Biochemist: The target is phage tail assembly chaperone G from Enterococcus, possibly just one domain of it: MIELQLKLDGKKKIFKANKVNPKTMRNLIVFYEKFEKEEYSELEALDAMIMIAVDIFKNPLLDFDAILEGFDSFEEMMQALEQVMVQIQEIESDGKKSKTGKK

The starting binder is an antibody Fv: VH: EVQLQQPGPVLVKPGASVRMSCKASGYTFTSYYMNWVKQSHGKSLEWIGIILPNNGKTKYNQKFKGKATLTVDTSSSTAYMELNSLTSEDSAVYYCTRPPLLGIFKGSRDYWGQGTSVTVSS VL: DVVLTQTPLSLPVNIGDQASISCKSTKSLVNFYGLLLLDWYLQKPGQSPQLLIYLSKKRASGVPDRFSGSGSGTDFTLKISRVEAEDLGVYYCFQSLDDRTFGSGTKLEIK

Where do they meet?

Structural biologist: Mostly along the target's helices. Every structure and every gain, loss or tie here is computed rather than measured. H: and L: mark the heavy and light chains, each numbered sequentially, and residues without a prefix are the target's. CDR-H3 lies against a hydrophobic patch including F31, F35, L46, M49, M78 and M85, while CDR-L1 meets M25, I29 and Y32. Acidic residues such as E36, E75, E82, E90 and D94 are scattered around them.

Biochemist: What does L:N31K do?

Structural biologist: It is predicted to destabilize the complex. The CDR-L1 asparagine only grazes Q89, and the lysine variant has no reliable placement on the target. So faint a contact doesn't explain the loss. We keep the starting design.

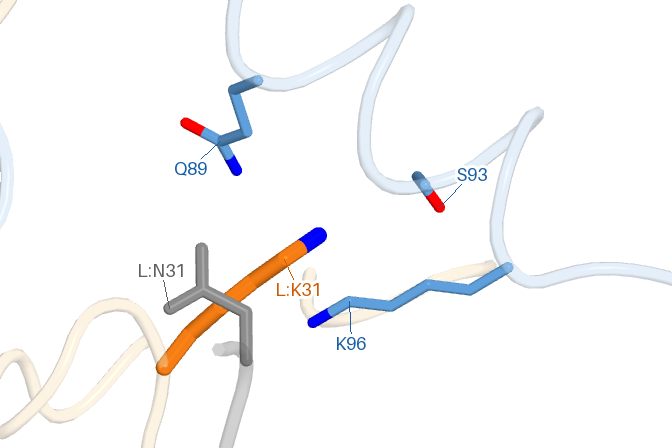
L:N31K near Q89, S93 and K96, with the old side chain gray, the new one orange and target residues blue. Throughout, dashed lines are the polar contacts of just the one model drawn; the text follows the consensus of the predictions, so the two can differ.

Biochemist: And H:Y32H together with H:I104K?

Structural biologist: Computed binding goes down sharply, and the binding mode becomes uncertain. H:Y32 in CDR-H1 rests against Q83, while H:I104 in CDR-H3 nestles among F31, F35, M49 and E82. Burying a charge in that largely greasy pocket is probably costly, though I can't separate the two replacements.

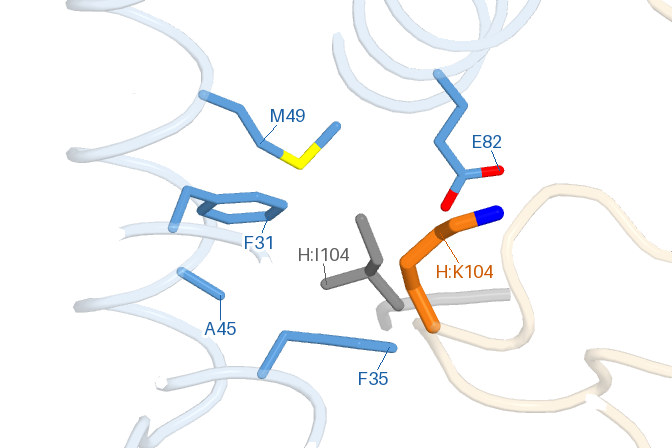
H:I104K with F31, F35, A45, M49 and E82.

Biochemist: How about H:Y33S with L:K57N?

Structural biologist: The predicted effect is negative. The CDR-H1 tyrosine covers Q87 and E90, and the CDR-L2 lysine forms a salt bridge with E36. The variant can't be placed with confidence, but serine lacks the ring and asparagine the charge, so either could be responsible.

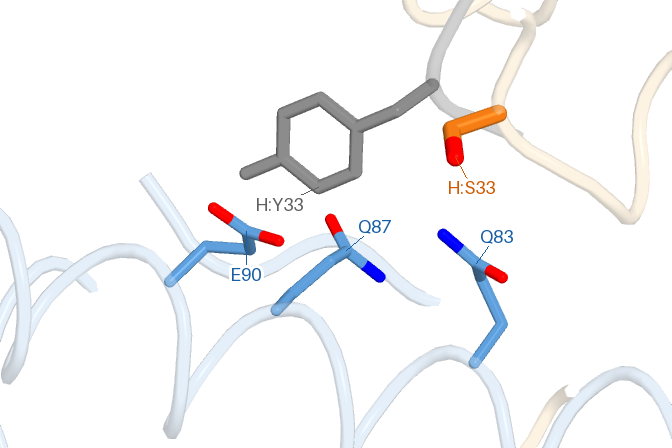
H:Y33S with Q83, Q87 and E90.

Biochemist: What happens with H:F105L and L:S96P?

Structural biologist: Computed binding goes down, with no dependable arrangement of the complex. H:F105 in CDR-H3 sits among E42, A45, L46, M49 and M78, whereas L:S96 in CDR-L3 has no consistent partner. Leucine may underfill the pocket, or proline may distort its loop.

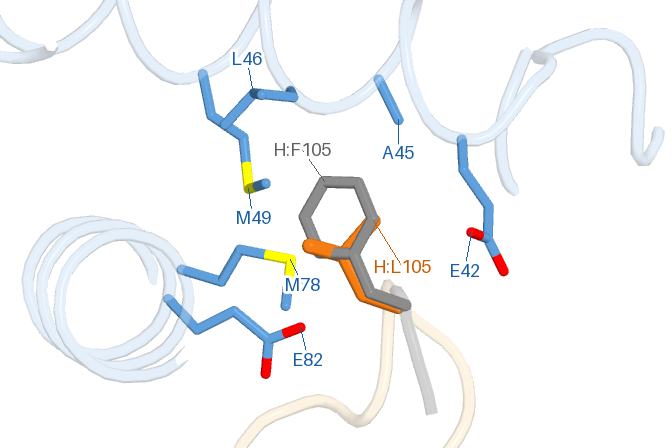
H:F105L with E42, A45, L46, M49, M78 and E82.

Biochemist: What about H:N54H plus L:F32M?

Structural biologist: The predicted effect is neutral. In CDR-H2, histidine keeps the asparagine's hydrogen bond to E3 and also reaches Q5. In CDR-L1, methionine still meets M25 but trades I29 for E92. These look like even exchanges, and the starting design remains the running best.

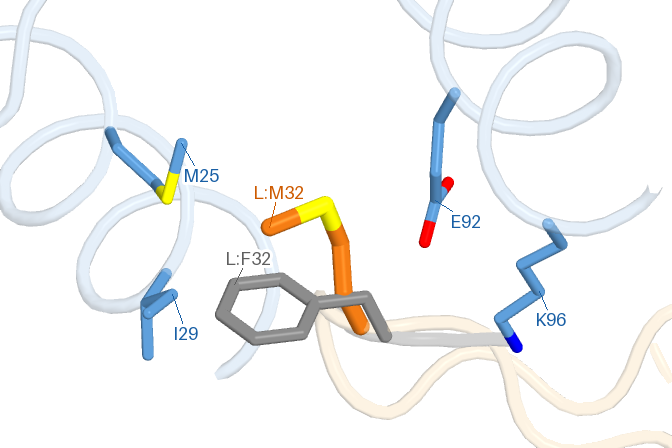
L:F32M with M25, I29, E92 and K96.

Biochemist: And H:K106Y?

Structural biologist: It is predicted to stabilize the complex. This CDR-H3 lysine gives up its salt bridge with E75, and the tyrosine lies against M78. An exposed salt bridge often contributes little because water competes for both charges, so extending the hydrophobic contact plausibly pays more. H:K59 also gains a hydrogen bond to the E90 backbone. This candidate becomes the running best.

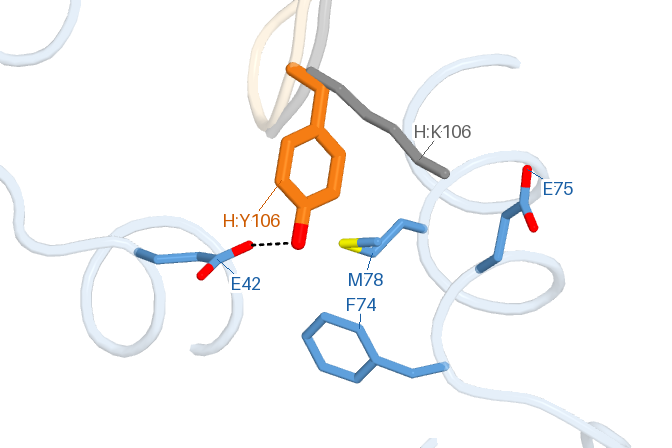
H:K106Y with E42, F74, E75 and M78.

Biochemist: On that background, what does L:F32Q do?

Structural biologist: Computed binding is about level. The ring's contacts with M25, I29 and E92 give way to a hydrogen bond with E92. This position apparently accepts polar as well as nonpolar contact. The phenylalanine stays.

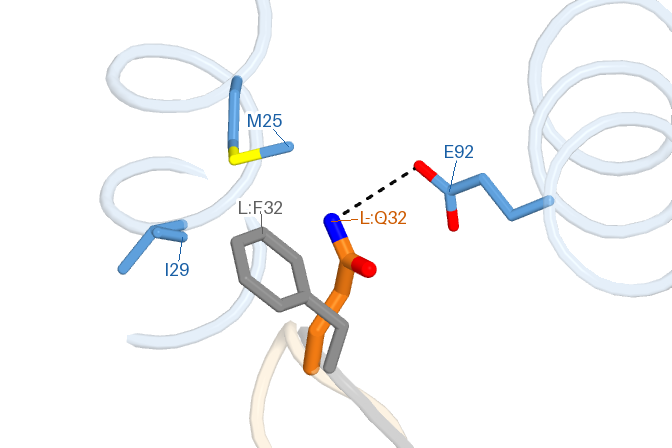
L:F32Q with M25, I29 and E92.

Biochemist: How does H:S31Y fare?

Structural biologist: The predicted effect is positive. The CDR-H1 serine hydrogen bonds to Q83 through its backbone. Tyrosine preserves that bond and lays its side chain against E76 and Q79. Contacts shift elsewhere, with H:L52 meeting Q87 and H:N54 losing its hydrogen bond to E3, but the added surface is a likely reason for the gain. H:S31Y joins H:K106Y in the running best.

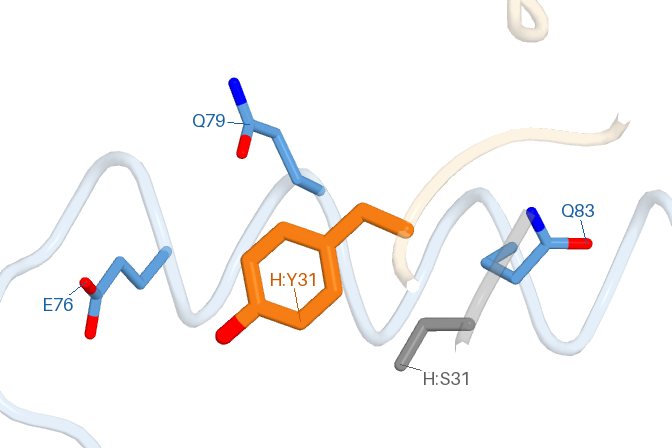
H:S31Y with E76, Q79 and Q83.

Biochemist: What about H:L102V?

Structural biologist: It is predicted to destabilize the complex severely. This CDR-H3 leucine contacts E82 and M85, and its backbone hydrogen bonds to E82. With valine, no trustworthy position emerges for the binder. Being shorter and branched next to the backbone, valine may both miss M85 and strain the loop.

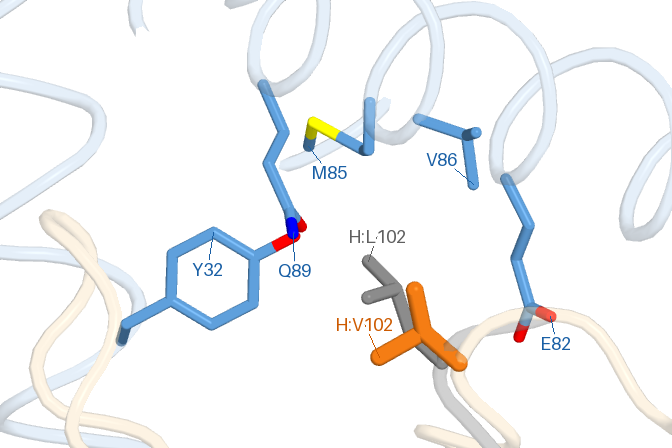
H:L102V with Y32, E82, M85, V86 and Q89.

Biochemist: And H:L102M?

Structural biologist: Computed binding goes down, though less steeply. Methionine retains the backbone bond to E82, but its side chain meets Y32 and V86 instead of E82 and M85. Nearby, H:F105 loses E42 and H:Y106 loses a contact with E75. Taken with valine, this suggests that leucine's shape matters beyond its hydrophobicity.

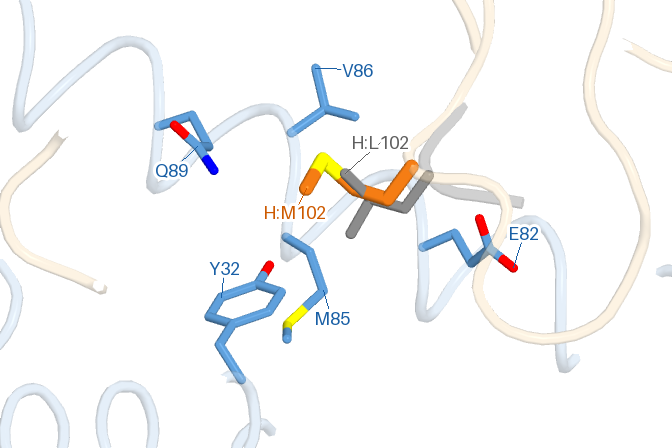
H:L102M with Y32, E82, M85, V86 and Q89.

Biochemist: What does L:K58Y do?

Structural biologist: The predicted effect is strongly negative. The CDR-L2 lysine leans on F35, whereas tyrosine only brushes F35 and E36. The hydrogen bonds from H:Y31 to Q83 and from L:Y33 to E92 also disappear, although other contacts form. Perhaps the rigid ring shifts the binder, but the local change hardly explains so large a drop.

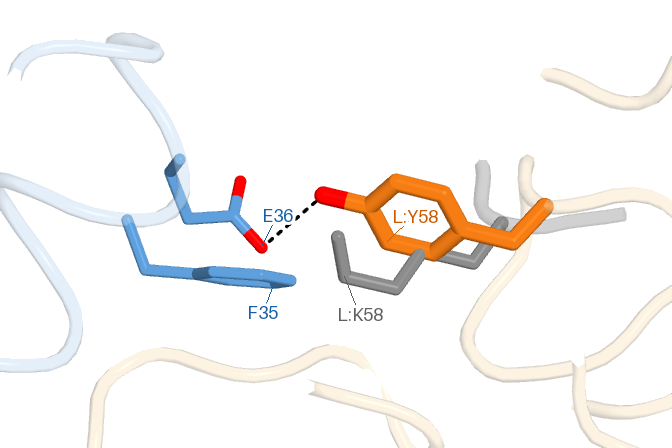
L:K58Y with F35 and E36.

Biochemist: How about H:F105W?

Structural biologist: It is predicted to destabilize the complex. Tryptophan touches the same residues as phenylalanine, namely E42, A45, L46, M49 and M78, and farther away L:Y33 loses its hydrogen bond to E92. The contacts give no clear cause, though the larger ring may fit less comfortably.

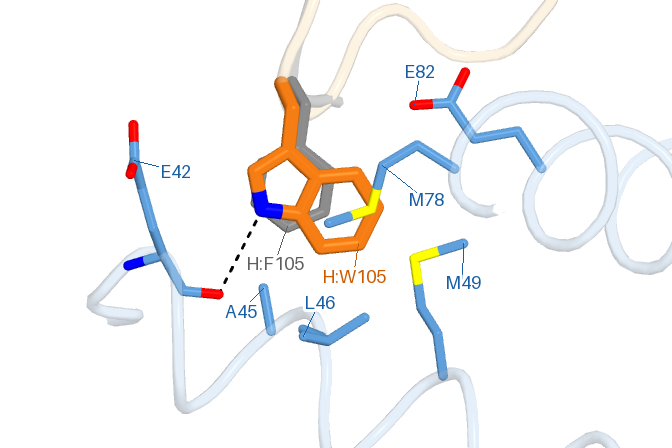
H:F105W with E42, A45, L46, M49, M78 and E82.

Biochemist: And L:L35D?

Structural biologist: Computed binding goes down a long way, and the binder's placement becomes doubtful. This CDR-L1 leucine lies against the target's Y32. Aspartate offers little nonpolar surface and brings a negative charge near E36, both probably unfavorable.

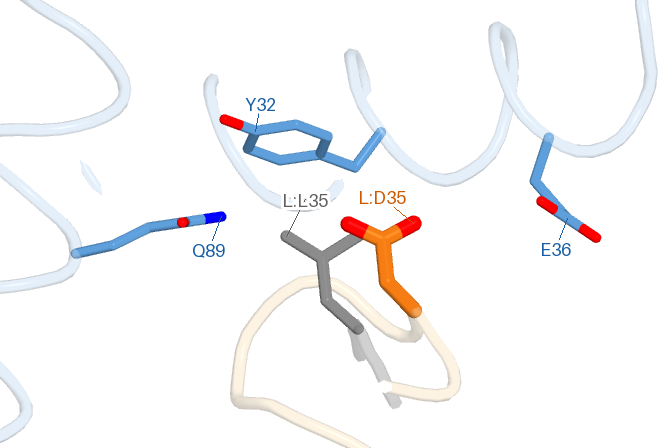
L:L35D with Y32, E36 and Q89.

Biochemist: What if L:L35N comes with H:K59Y?

Structural biologist: The predicted effect is again strongly negative, with no convincing model of the complex. H:K59 in CDR-H2 has a salt bridge and a hydrogen bond with E90, a hydrogen bond to S93 and contact with D94. Tyrosine can't supply its charge, and asparagine is a polar substitute for the leucine against Y32. Either change, or both, could account for it.

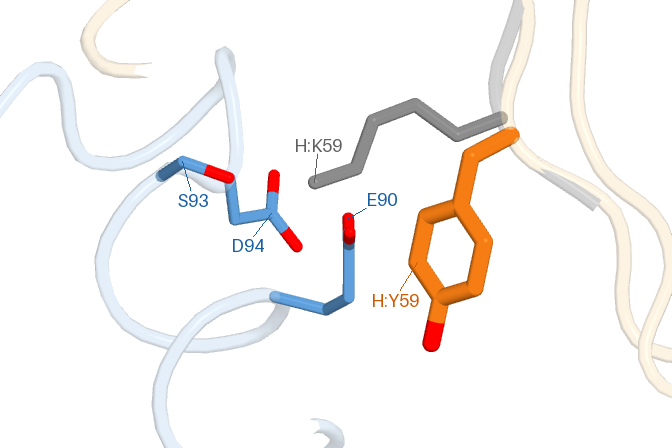
H:K59Y with E90, S93 and D94, the variant overlaid on the earlier design's pose.

Biochemist: What happens with H:G103H?

Structural biologist: It is predicted to destabilize the complex greatly, leaving its geometry unresolved. This CDR-H3 glycine hydrogen bonds to E82 through its backbone, as both its neighbors do. A side chain may crowd the helix or disfavor the loop shape those bonds require.

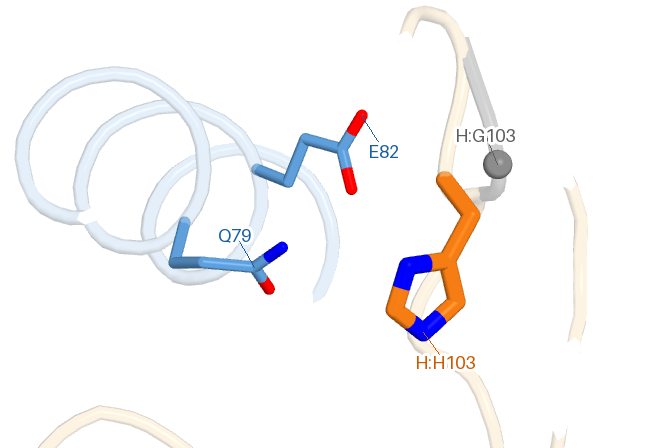
H:G103H with Q79 and E82.

Biochemist: And H:L52Q?

Structural biologist: The predicted effect is essentially nil. The CDR-H2 leucine touches Q87, while glutamine hydrogen bonds to the M1 backbone instead. Elsewhere, gains such as H:Y31 bonding to E76 seem to balance losses such as L:K58 leaving F35. We keep the leucine.

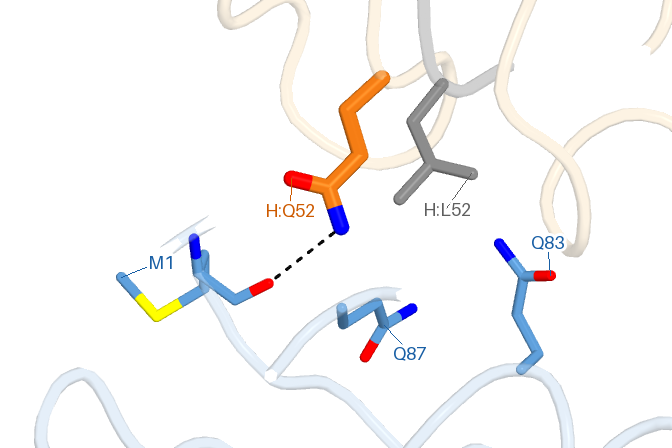
H:L52Q with M1, Q83 and Q87.

Biochemist: What about H:G103K?

Structural biologist: Computed binding goes down heavily. Lysine could in principle pair with E82, the glycine's backbone partner, yet the variant finds no credible fit. With histidine also failing, I infer that this spot needs glycine's small size or backbone freedom.

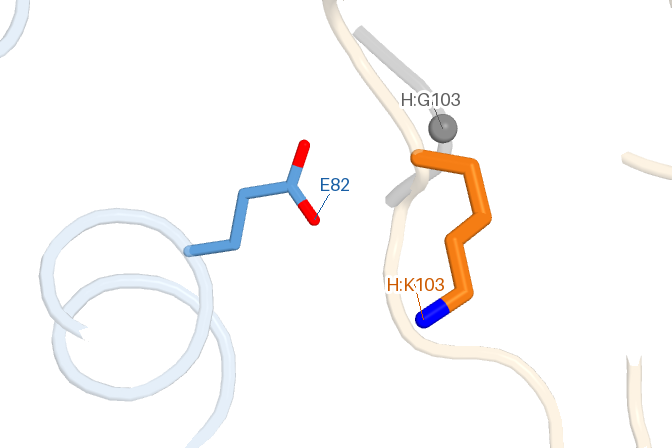
H:G103K with E82.

Biochemist: And H:S108D with L:K27Y?

Structural biologist: The predicted effect is positive, and both are carried forward. Neither original residue contacts the target consistently, nor does the new tyrosine in CDR-L1. The aspartate in CDR-H3 even sits near the like charge of E82. H:Y31 and H:Y32 gain hydrogen bonds to E76 and Q79 respectively, while L:Y33 loses its bond to E92. The benefit may be indirect, since the replaced residues' own contacts don't explain it, and neither can be credited alone.

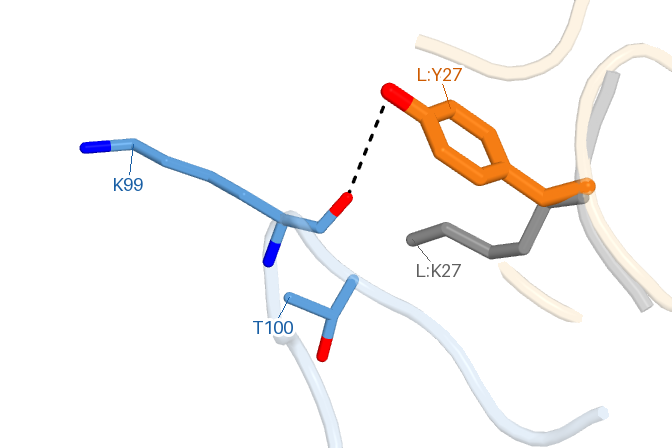
L:K27Y with K99 and T100.

Biochemist: Which design is best overall?

Structural biologist: That candidate, carrying H:S31Y, H:K106Y, H:S108D and L:K27Y. Its computed binding is far above the starting design's, and its interface is confidently predicted. The sequence is: VH: EVQLQQPGPVLVKPGASVRMSCKASGYTFTYYYMNWVKQSHGKSLEWIGIILPNNGKTKYNQKFKGKATLTVDTSSSTAYMELNSLTSEDSAVYYCTRPPLLGIFYGDRDYWGQGTSVTVSS VL: DVVLTQTPLSLPVNIGDQASISCKSTYSLVNFYGLLLLDWYLQKPGQSPQLLIYLSKKRASGVPDRFSGSGSGTDFTLKISRVEAEDLGVYYCFQSLDDRTFGSGTKLEIK

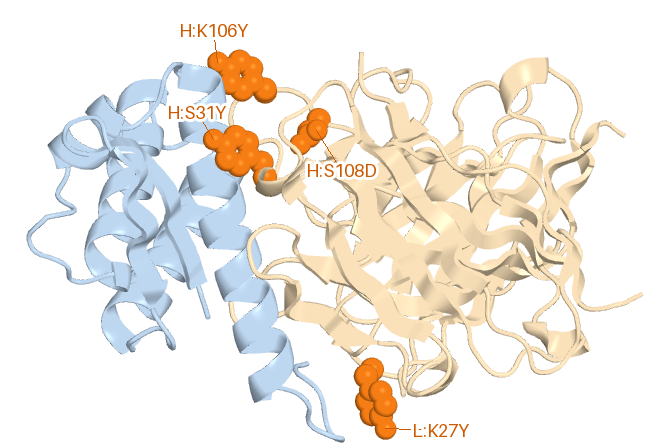
The whole final complex, with the target pale blue, the binder pale orange and side chains that differ from the start as orange spheres.

Biochemist: So what does this target want from a binder?

Structural biologist: The predictions favor a closely fitted hydrophobic CDR-H3: leucine at H:102, glycine at H:103, isoleucine at H:104 and phenylalanine at H:105, with the backbone of H:102 to H:104 hydrogen bonding to E82. Around that core, they favor tyrosine at H:106 against M78 and at H:31 against E76 and Q79, leucine at L:35 against Y32, and lysine at L:58. H:Y33, H:K59 and L:K57 look worth keeping for their contacts with E90, D94 and E36, although each is replaced only alongside another residue. H:52 and L:32 tolerate glutamine, with no predicted gain.

They argue against side chains at H:103, resizing H:102 or H:105, charged or polar residues on the hydrophobic contacts at H:104 and L:35, tyrosine at L:58 and lysine at L:31. Acidic as this surface is, no added lysine improves computed binding, and the clearest gains come from laying aromatic rings beside the existing interface.